# Designing a minibinder against a DUF6471 protein

The target is a DUF6471 domain-containing protein from Gammaproteobacteria.

Target sequence: MKPEQSAQNKRNLAQYRMAISRFIRSAMILKNKRYEDLAAELELRGIVLTSENLRSKVSKGAFAADLLLVIVDILDMNDEALLQIQKLQREQSD

Starting binder sequence: SLAEAGITEENQRIVRRLLRKYRRPIRKFIRAKRHQVPKEVFLEELASELINLAVDSDDPDIRLLMIHLSPRQWMAVAKVAFRRYLAEQ

Co-folded model of the target and the binder:
Amino acid sequence: MKPEQSAQNKRNLAQYRMAISRFIRSAMILKNKRYEDLAAELELRGIVLTSENLRSKVSKGAFAADLLLVIVDILDMNDEALLQIQKLQREQSD
Amino acid sequence: SLAEAGITEENQRIVRRLLRKYRRPIRKFIRAKRHQVPKEVFLEELASELINLAVDSDDPDIRLLMIHLSPRQWMAVAKVAFRRYLAEQ
């Protein structure tokens, strides 16, 4: 892989991570959830993360796909998530 | 300035309230991180930390800043926060 393509891949993927981060944070506002609430909901599903670890992951938008799907489900945003993330990613590129 | 970034007067007031309310954790974050990365990366990380403080806030006006401010506007907020830190040193 050429170095300039590797750098472009990193920039493009970072834009998606930023869109995911903004989406989750916006959904938290809409659903009146804080990080401690998300951590508690994850624990009810057998997934143990501290609110501090969750805050870091959301800030970076760097989830494994499975964790992202669980968070989207907790926030009851399954029908909206993909389109809203894509919209946010396109707004960053404009 | 916040105005030059297109932030409304109402949201400028709320931003100033955010920076005042979370002054201590903001200063702690800046002290811990400012020398660990290049300045541009640091400002991006500071902007992200300010957003996290807003999202987790018990002040509903501060929480709504997440929706009302664009990423570019949050970068302007980060620059203001950093300038205030430096002025207080």

All structures and binding outcomes here are computational predictions, and none has been measured.

## Helix 2 beside target Arg25 and Tyr35

Step 1. What do K33H and N52D do to the starting binder, the first baseline? Binder Lys33, in helix 1, has no lasting target contact. Binder Asn52, in helix 2, hydrogen-bonds to target Arg25 and Tyr35 and rests against Tyr35 and Arg55.

Prediction: The modelled interaction gets much stronger, and both mutations enter the baseline. Asp52 forms a salt bridge with target Arg25 and keeps the other contacts, while His33 stays unengaged. The backbone of binder Leu69 also gains a hydrogen bond to target Arg22. Placing a negative charge among arginines is the likely benefit, though this step cannot separate the mutations.

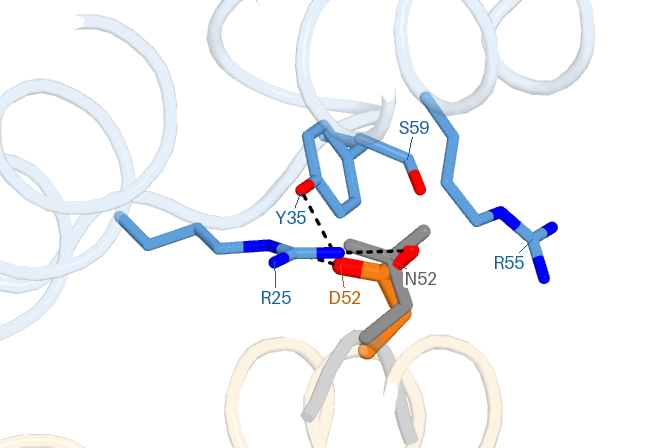
N52D beside target Arg25, Tyr35, Arg55 and Ser59, with the old side chain gray, the new one orange and target residues blue. Each close-up shows one of several predicted models, with close polar atoms joined by dashes; the text counts only contacts that most of the models share.

Step 2. How does the binder respond to the larger, hydrophobic side chains of S48I, D52W and I67W? In helix 2, Ser48 hydrogen-bonds to target Arg25 and Ser59, and Asp52 pairs with target Arg25. In helix 3, Ile67 touches target Ile29.

Prediction: Predicted binding is much weaker, and the baseline stays. No reliable bound arrangement emerges, so the new contacts are unknown. Lost polar bonds or crowding could be responsible.

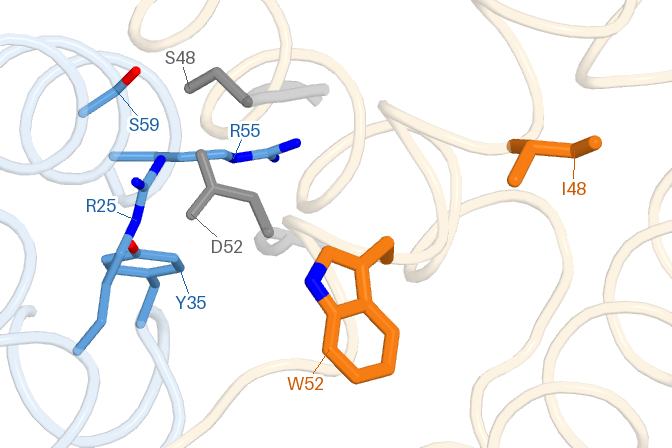
D52W and S48I, laid onto the earlier pose, near target Arg25, Tyr35, Arg55 and Ser59.

## Helices 2 and 3 around the target loop

Step 3. What follows from I51Y, D56L and R63D? In binder helix 2, Ile51 leans on target Arg25, while Asp56 lies against target Tyr35 and makes backbone-mediated hydrogen bonds with it and Arg34. In helix 3, Arg63 hydrogen-bonds to the target backbone at Met28 and Lys33 and touches target Ile29 and the like-charged Arg34.

Prediction: The modelled interaction gets far weaker, with no dependable placement of the binder. An acid at 63 might seem to suit target Arg34, but aspartate lacks arginine's reach and hydrogen-bond donors. The other mutations may also contribute.

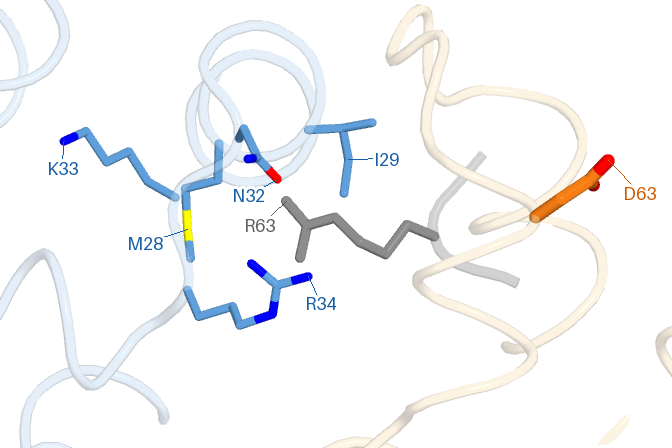
R63D, laid onto the earlier pose, near target Met28, Ile29, Lys33 and Arg34.

Step 4. Does the combination D52L, D58L and R63E help or hurt? Binder Asp52 pairs with target Arg25, binder Asp58 grazes target Arg34 from a loop, and binder Arg63 bonds to the target backbone.

Prediction: Much weaker binding is predicted, and the complex is too uncertain to assign contacts. Leucine cannot form the salt bridge and glutamate cannot donate arginine's hydrogen bonds, so either loss could matter.

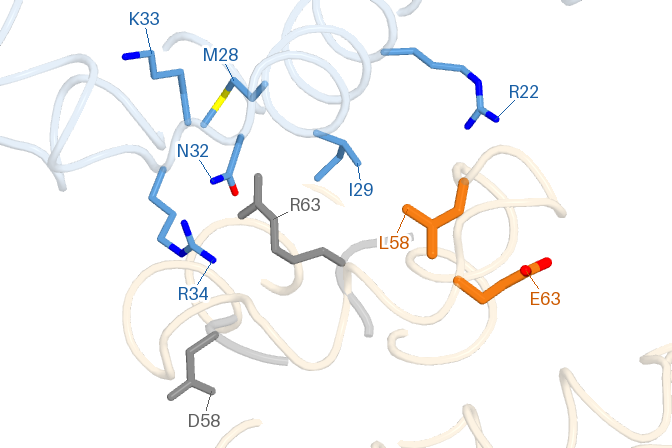
R63E and D58L, laid onto the earlier pose, near target Met28, Ile29, Lys33 and Arg34.

Step 5. Where do E9P, V37G and D56E take the design? Binder Glu9, in helix 1, and Val37, in a loop, have no persistent target contacts. Binder Asp56 rests on target Tyr35 and makes backbone-mediated hydrogen bonds with it and Arg34.

Prediction: Predicted binding is stronger, and all three mutations join the baseline. Glu56 gives up those hydrogen bonds, stays against target Tyr35 and forms a salt bridge with target Arg55. Binder Val55 loses touch with target Met28. Glutamate's extra methylene probably brings the charge within reach of the arginine, although the other mutations could act indirectly.

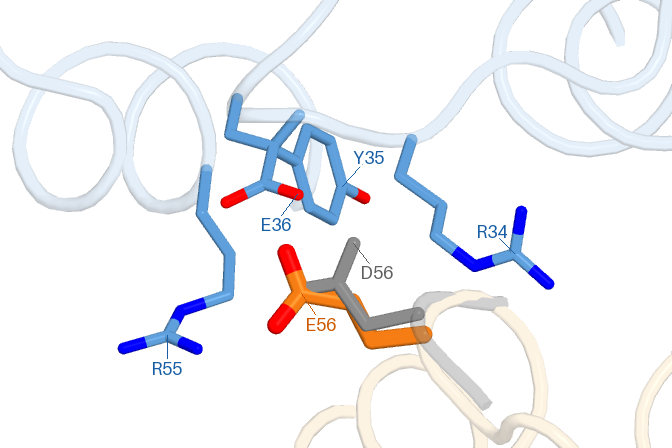
D56E beside target Arg34, Tyr35, Glu36 and Arg55.

## The charged side chains of helices 2 and 3

Step 6. What happens with the hydrophobic pair D52L and E56W? Binder Asp52 and Glu56 both lie against target Tyr35, pairing with target Arg25 and Arg55 respectively.

Prediction: The modelled interaction weakens sharply, leaving no trustworthy picture of the complex. Hydrophobic contact with the tyrosine ring apparently cannot replace the salt bridges.

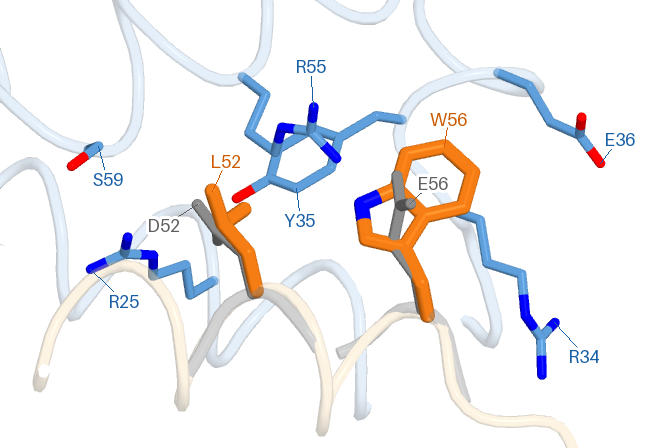
E56W and D52L, laid onto the earlier pose, near target Arg25, Tyr35 and Arg55.

Step 7. How does helix 3 take R63W and M66A? Binder Arg63 now touches target Ile29 and Arg34 and hydrogen-bonds to the backbone of target Lys33. Binder Met66 lies across target Arg22, Arg25 and Ile29.

Prediction: Predicted binding is far weaker, and the binder's position is unresolved. Alanine probably leaves methionine's space unfilled, while rigid tryptophan may fail to bond to the loop as arginine does.

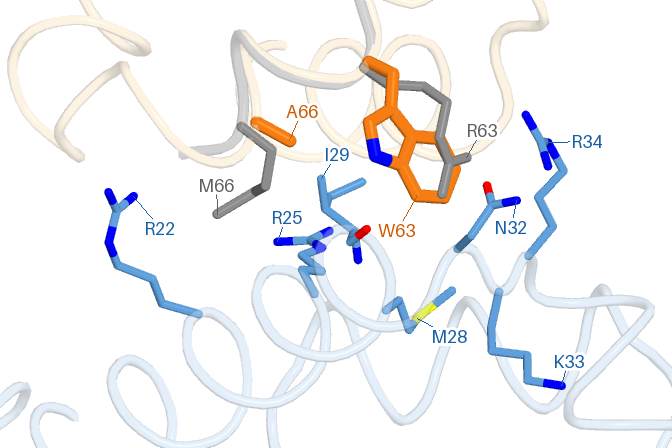
R63W and M66A, laid onto the earlier pose, near target Arg22, Arg25, Ile29, Lys33 and Arg34.

Step 8. What is the effect of D52T, E56F and R63Y? These put neutral residues in place of the binder's acids paired with target Arg25 and Arg55, and of its arginine bonded to the backbone of target Lys33.

Prediction: The modelled interaction gets much weaker, and no credible docking results. Threonine and tyrosine can still hydrogen-bond, but none of the replacements can form a salt bridge, which plausibly explains part of the loss.

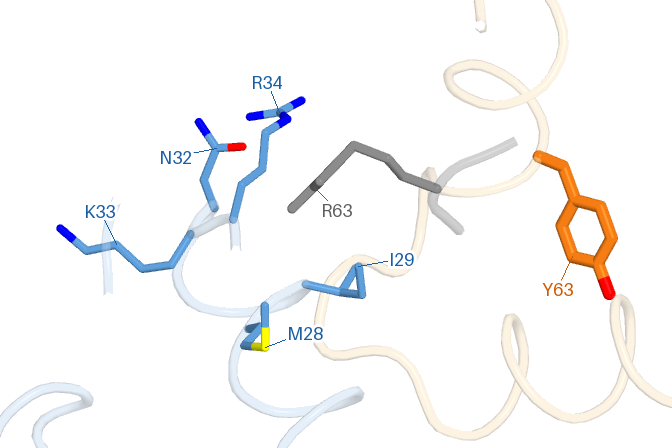
R63Y, laid onto the earlier pose, near target Met28, Ile29, Lys33 and Arg34.

Step 9. How do the small nonpolar residues of D52A and E56V fare? They replace the binder acids that touch target Tyr35 and pair with target Arg25 and Arg55.

Prediction: Far weaker binding is predicted, with no settled arrangement to inspect. Since small replacements fare poorly here and bulky ones do in step 6, lost charge is a likelier common cause than crowding.

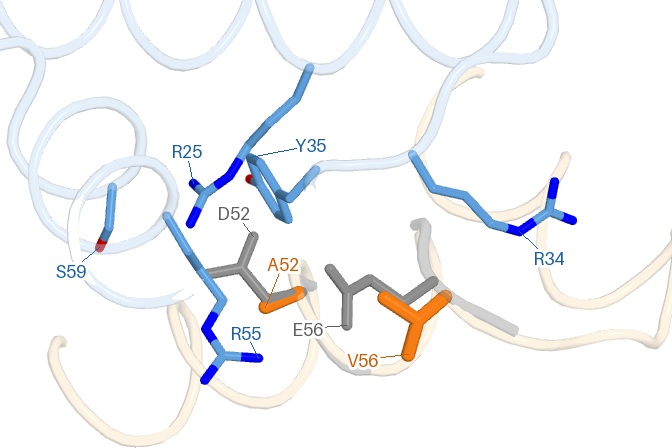
E56V and D52A, laid onto the earlier pose, near target Arg25, Tyr35 and Arg55.

Step 10. What comes of K39R together with D52N and E56D, which restore the starting residues at 52 and 56? Binder Lys39, in helix 2, has no regular target contact, while Asp52 and Glu56 pair with target Arg25 and Arg55.

Prediction: The modelled interaction gets much weaker. Asn52 hydrogen-bonds to target Arg25, Tyr35 and the Arg55 backbone, Asp56 bonds to the backbone of target Tyr35, and Arg39 stays unengaged. Binder Val55 regains target Met28, but binder Leu69 loses its bond to target Arg22. The hydrogen bonds seem a poor exchange for the lost salt bridges.

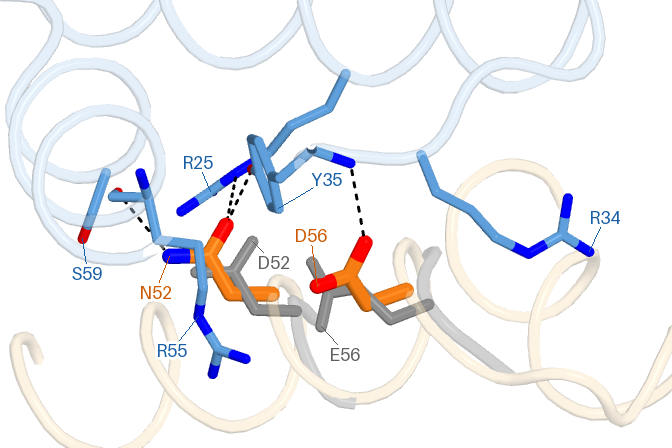
D52N and E56D beside target Arg25, Arg34, Tyr35 and Arg55.

Step 11. What if only K39R and E56D are made? In the baseline, binder Lys39 has no steady partner on the target, and binder Glu56 touches target Tyr35 and pairs with Arg55.

Prediction: Predicted binding is weaker, so the baseline stands. Asp56 recovers its hydrogen bonds with target Arg34 and Tyr35, and binder Val55 and Arg63 regain contact with target Met28, but aspartate appears too short for the salt bridge. Step 10 differs only by D52N and loses more, which supports a contribution from the charge at 52.

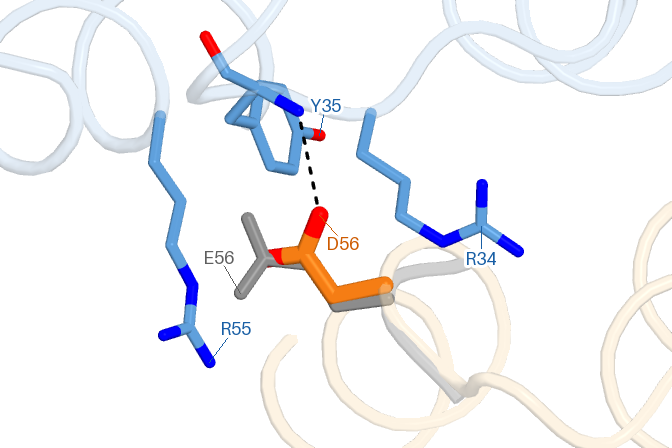
E56D beside target Arg34, Tyr35 and Arg55.

## Along the target helix bearing Arg22, Arg25 and Ile29

Step 12. What do the conservative mutations I51L, I67V and S70A change? Binder Ile51 rests on target Arg25, binder Ile67 meets target Ile29, and binder Ser70, in a loop, only brushes target Arg22.

Prediction: The modelled interaction becomes far weaker, and its geometry is uncertain. The isoleucines' exact shapes may matter, but the known contacts do not explain so large a loss.

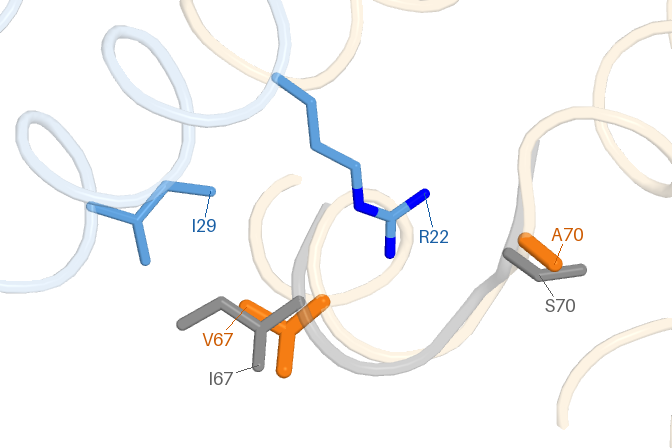
I67V and S70A beside target Arg22 and Ile29.

Step 13. How do the aromatic rings of S48Y and D52W affect the design? Binder Ser48 hydrogen-bonds to target Arg25 and Ser59, and binder Asp52 engages target Arg25, Tyr35 and Arg55.

Prediction: Predicted binding is much weaker, with no convincing bound structure. Rings can stack against arginine, but here they probably crowd a site suited to short polar groups, besides removing a salt bridge.

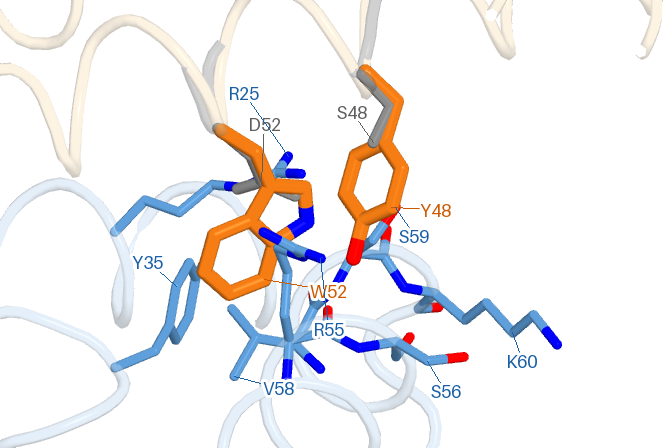
D52W and S48Y, laid onto the earlier pose, near target Arg25, Tyr35, Arg55 and Ser59.

Step 14. What results from enlarging two binder side chains with D58E and I67W? Asp58 skims target Arg34, and Ile67 sits against target Ile29.

Prediction: The modelled interaction weakens greatly. Glu58 still only skims target Arg34, while Trp67 reaches target Leu30 as well as Ile29. Binder Arg63 loses its hydrogen bond to the backbone of target Lys33. The large ring may shift helix 3 at a cost exceeding the added contact, though D58E cannot be excluded.

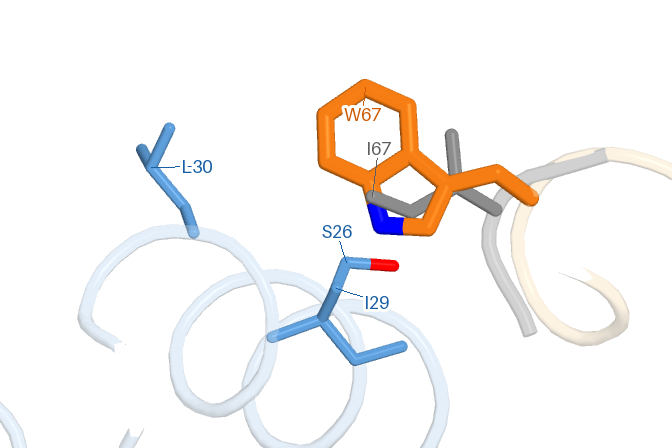
I67W beside target Ser26, Ile29 and Leu30.

Step 15. Which way do R63F and L69E move the design? Binder Arg63 touches target Ile29 and Arg34 and bonds to the backbone of target Lys33. Binder Leu69, in a loop, hydrogen-bonds to target Arg22 through its own backbone.

Prediction: Predicted binding is far weaker, and no contacts can be read with confidence. Phenylalanine's inability to hydrogen-bond is a plausible cause. A backbone bond does not require leucine, but glutamate might disturb the loop that presents it.

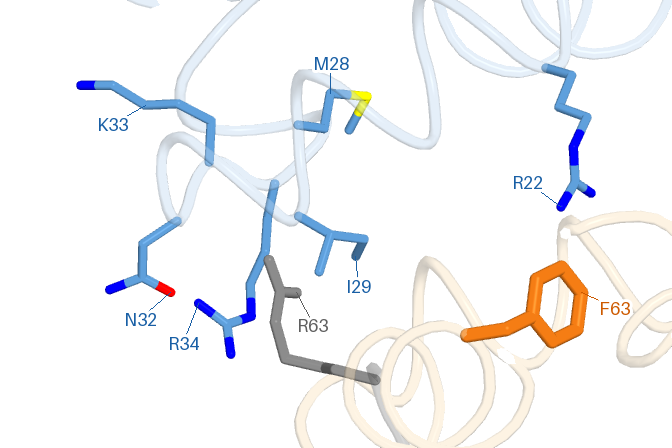
R63F, laid onto the earlier pose, near target Arg22, Ile29, Lys33 and Arg34.

Step 16. What happens when D52E adds a carbon and I67V removes one? Binder Asp52 pairs with target Arg25 and hydrogen-bonds to Tyr35, while binder Ile67 touches target Ile29.

Prediction: The modelled interaction gets much weaker, without a well-defined complex. Glutamate may overshoot the spot that aspartate fills, or valine may fall short of its partner. I67V also appears in step 12, so the loss cannot be assigned to D52E alone.

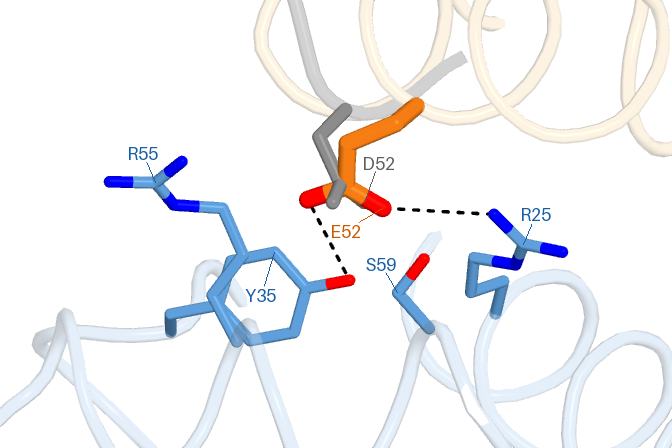
D52E beside target Arg25, Tyr35, Arg55 and Ser59.

## The whole interface

The best design is the baseline from step 5, carrying E9P, K33H, V37G, N52D and D56E. Its interface is modelled with confidence, and its predicted binding is much stronger than that of the starting binder.

Final binder sequence: SLAEAGITPENQRIVRRLLRKYRRPIRKFIRAHRHQGPKEVFLEELASELIDLAVESDDPDIRLLMIHLSPRQWMAVAKVAFRRYLAEQ

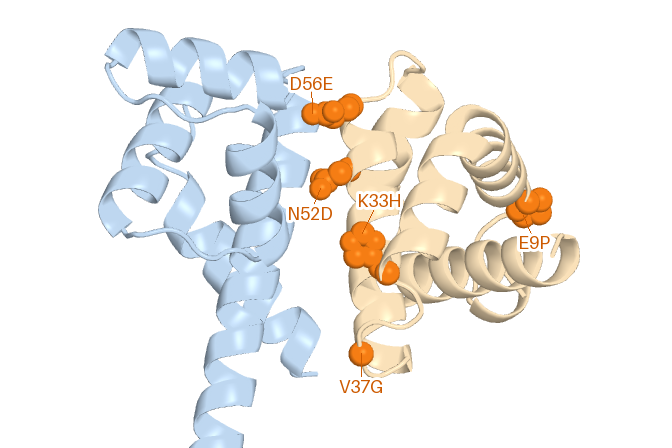
The final complex, with the target pale blue, the binder pale orange and side chains that differ from the start as orange spheres.

The predictions favor acids on binder helix 2, set against target Tyr35: aspartate at 52 for target Arg25, and the longer glutamate at 56 for target Arg55. Nearby, they favor keeping a small polar serine at 48 for target Arg25 and Ser59.

Hydrophobic binder residues Ile51, Val55, Met66, Ile67 and Pro71 together cover target Arg22, Arg25 and Ile29. Binder Arg63 supplies a long hydrogen-bond donor to the target loop despite the positive charge beside it, and the backbones of binder Ser57 and Leu69 hold target Arg34 and Arg22 respectively. Support for these positions and for Ser48 is less direct, since they change only alongside others or not at all.

The predictions argue against neutralizing the acids, shortening the one at 56, adding bulk at 48, 52 or 67, trimming 66 or 67, and replacing Arg63 with an acidic or aromatic residue. This target appears to reward well-placed charge and close fit more than extra contact.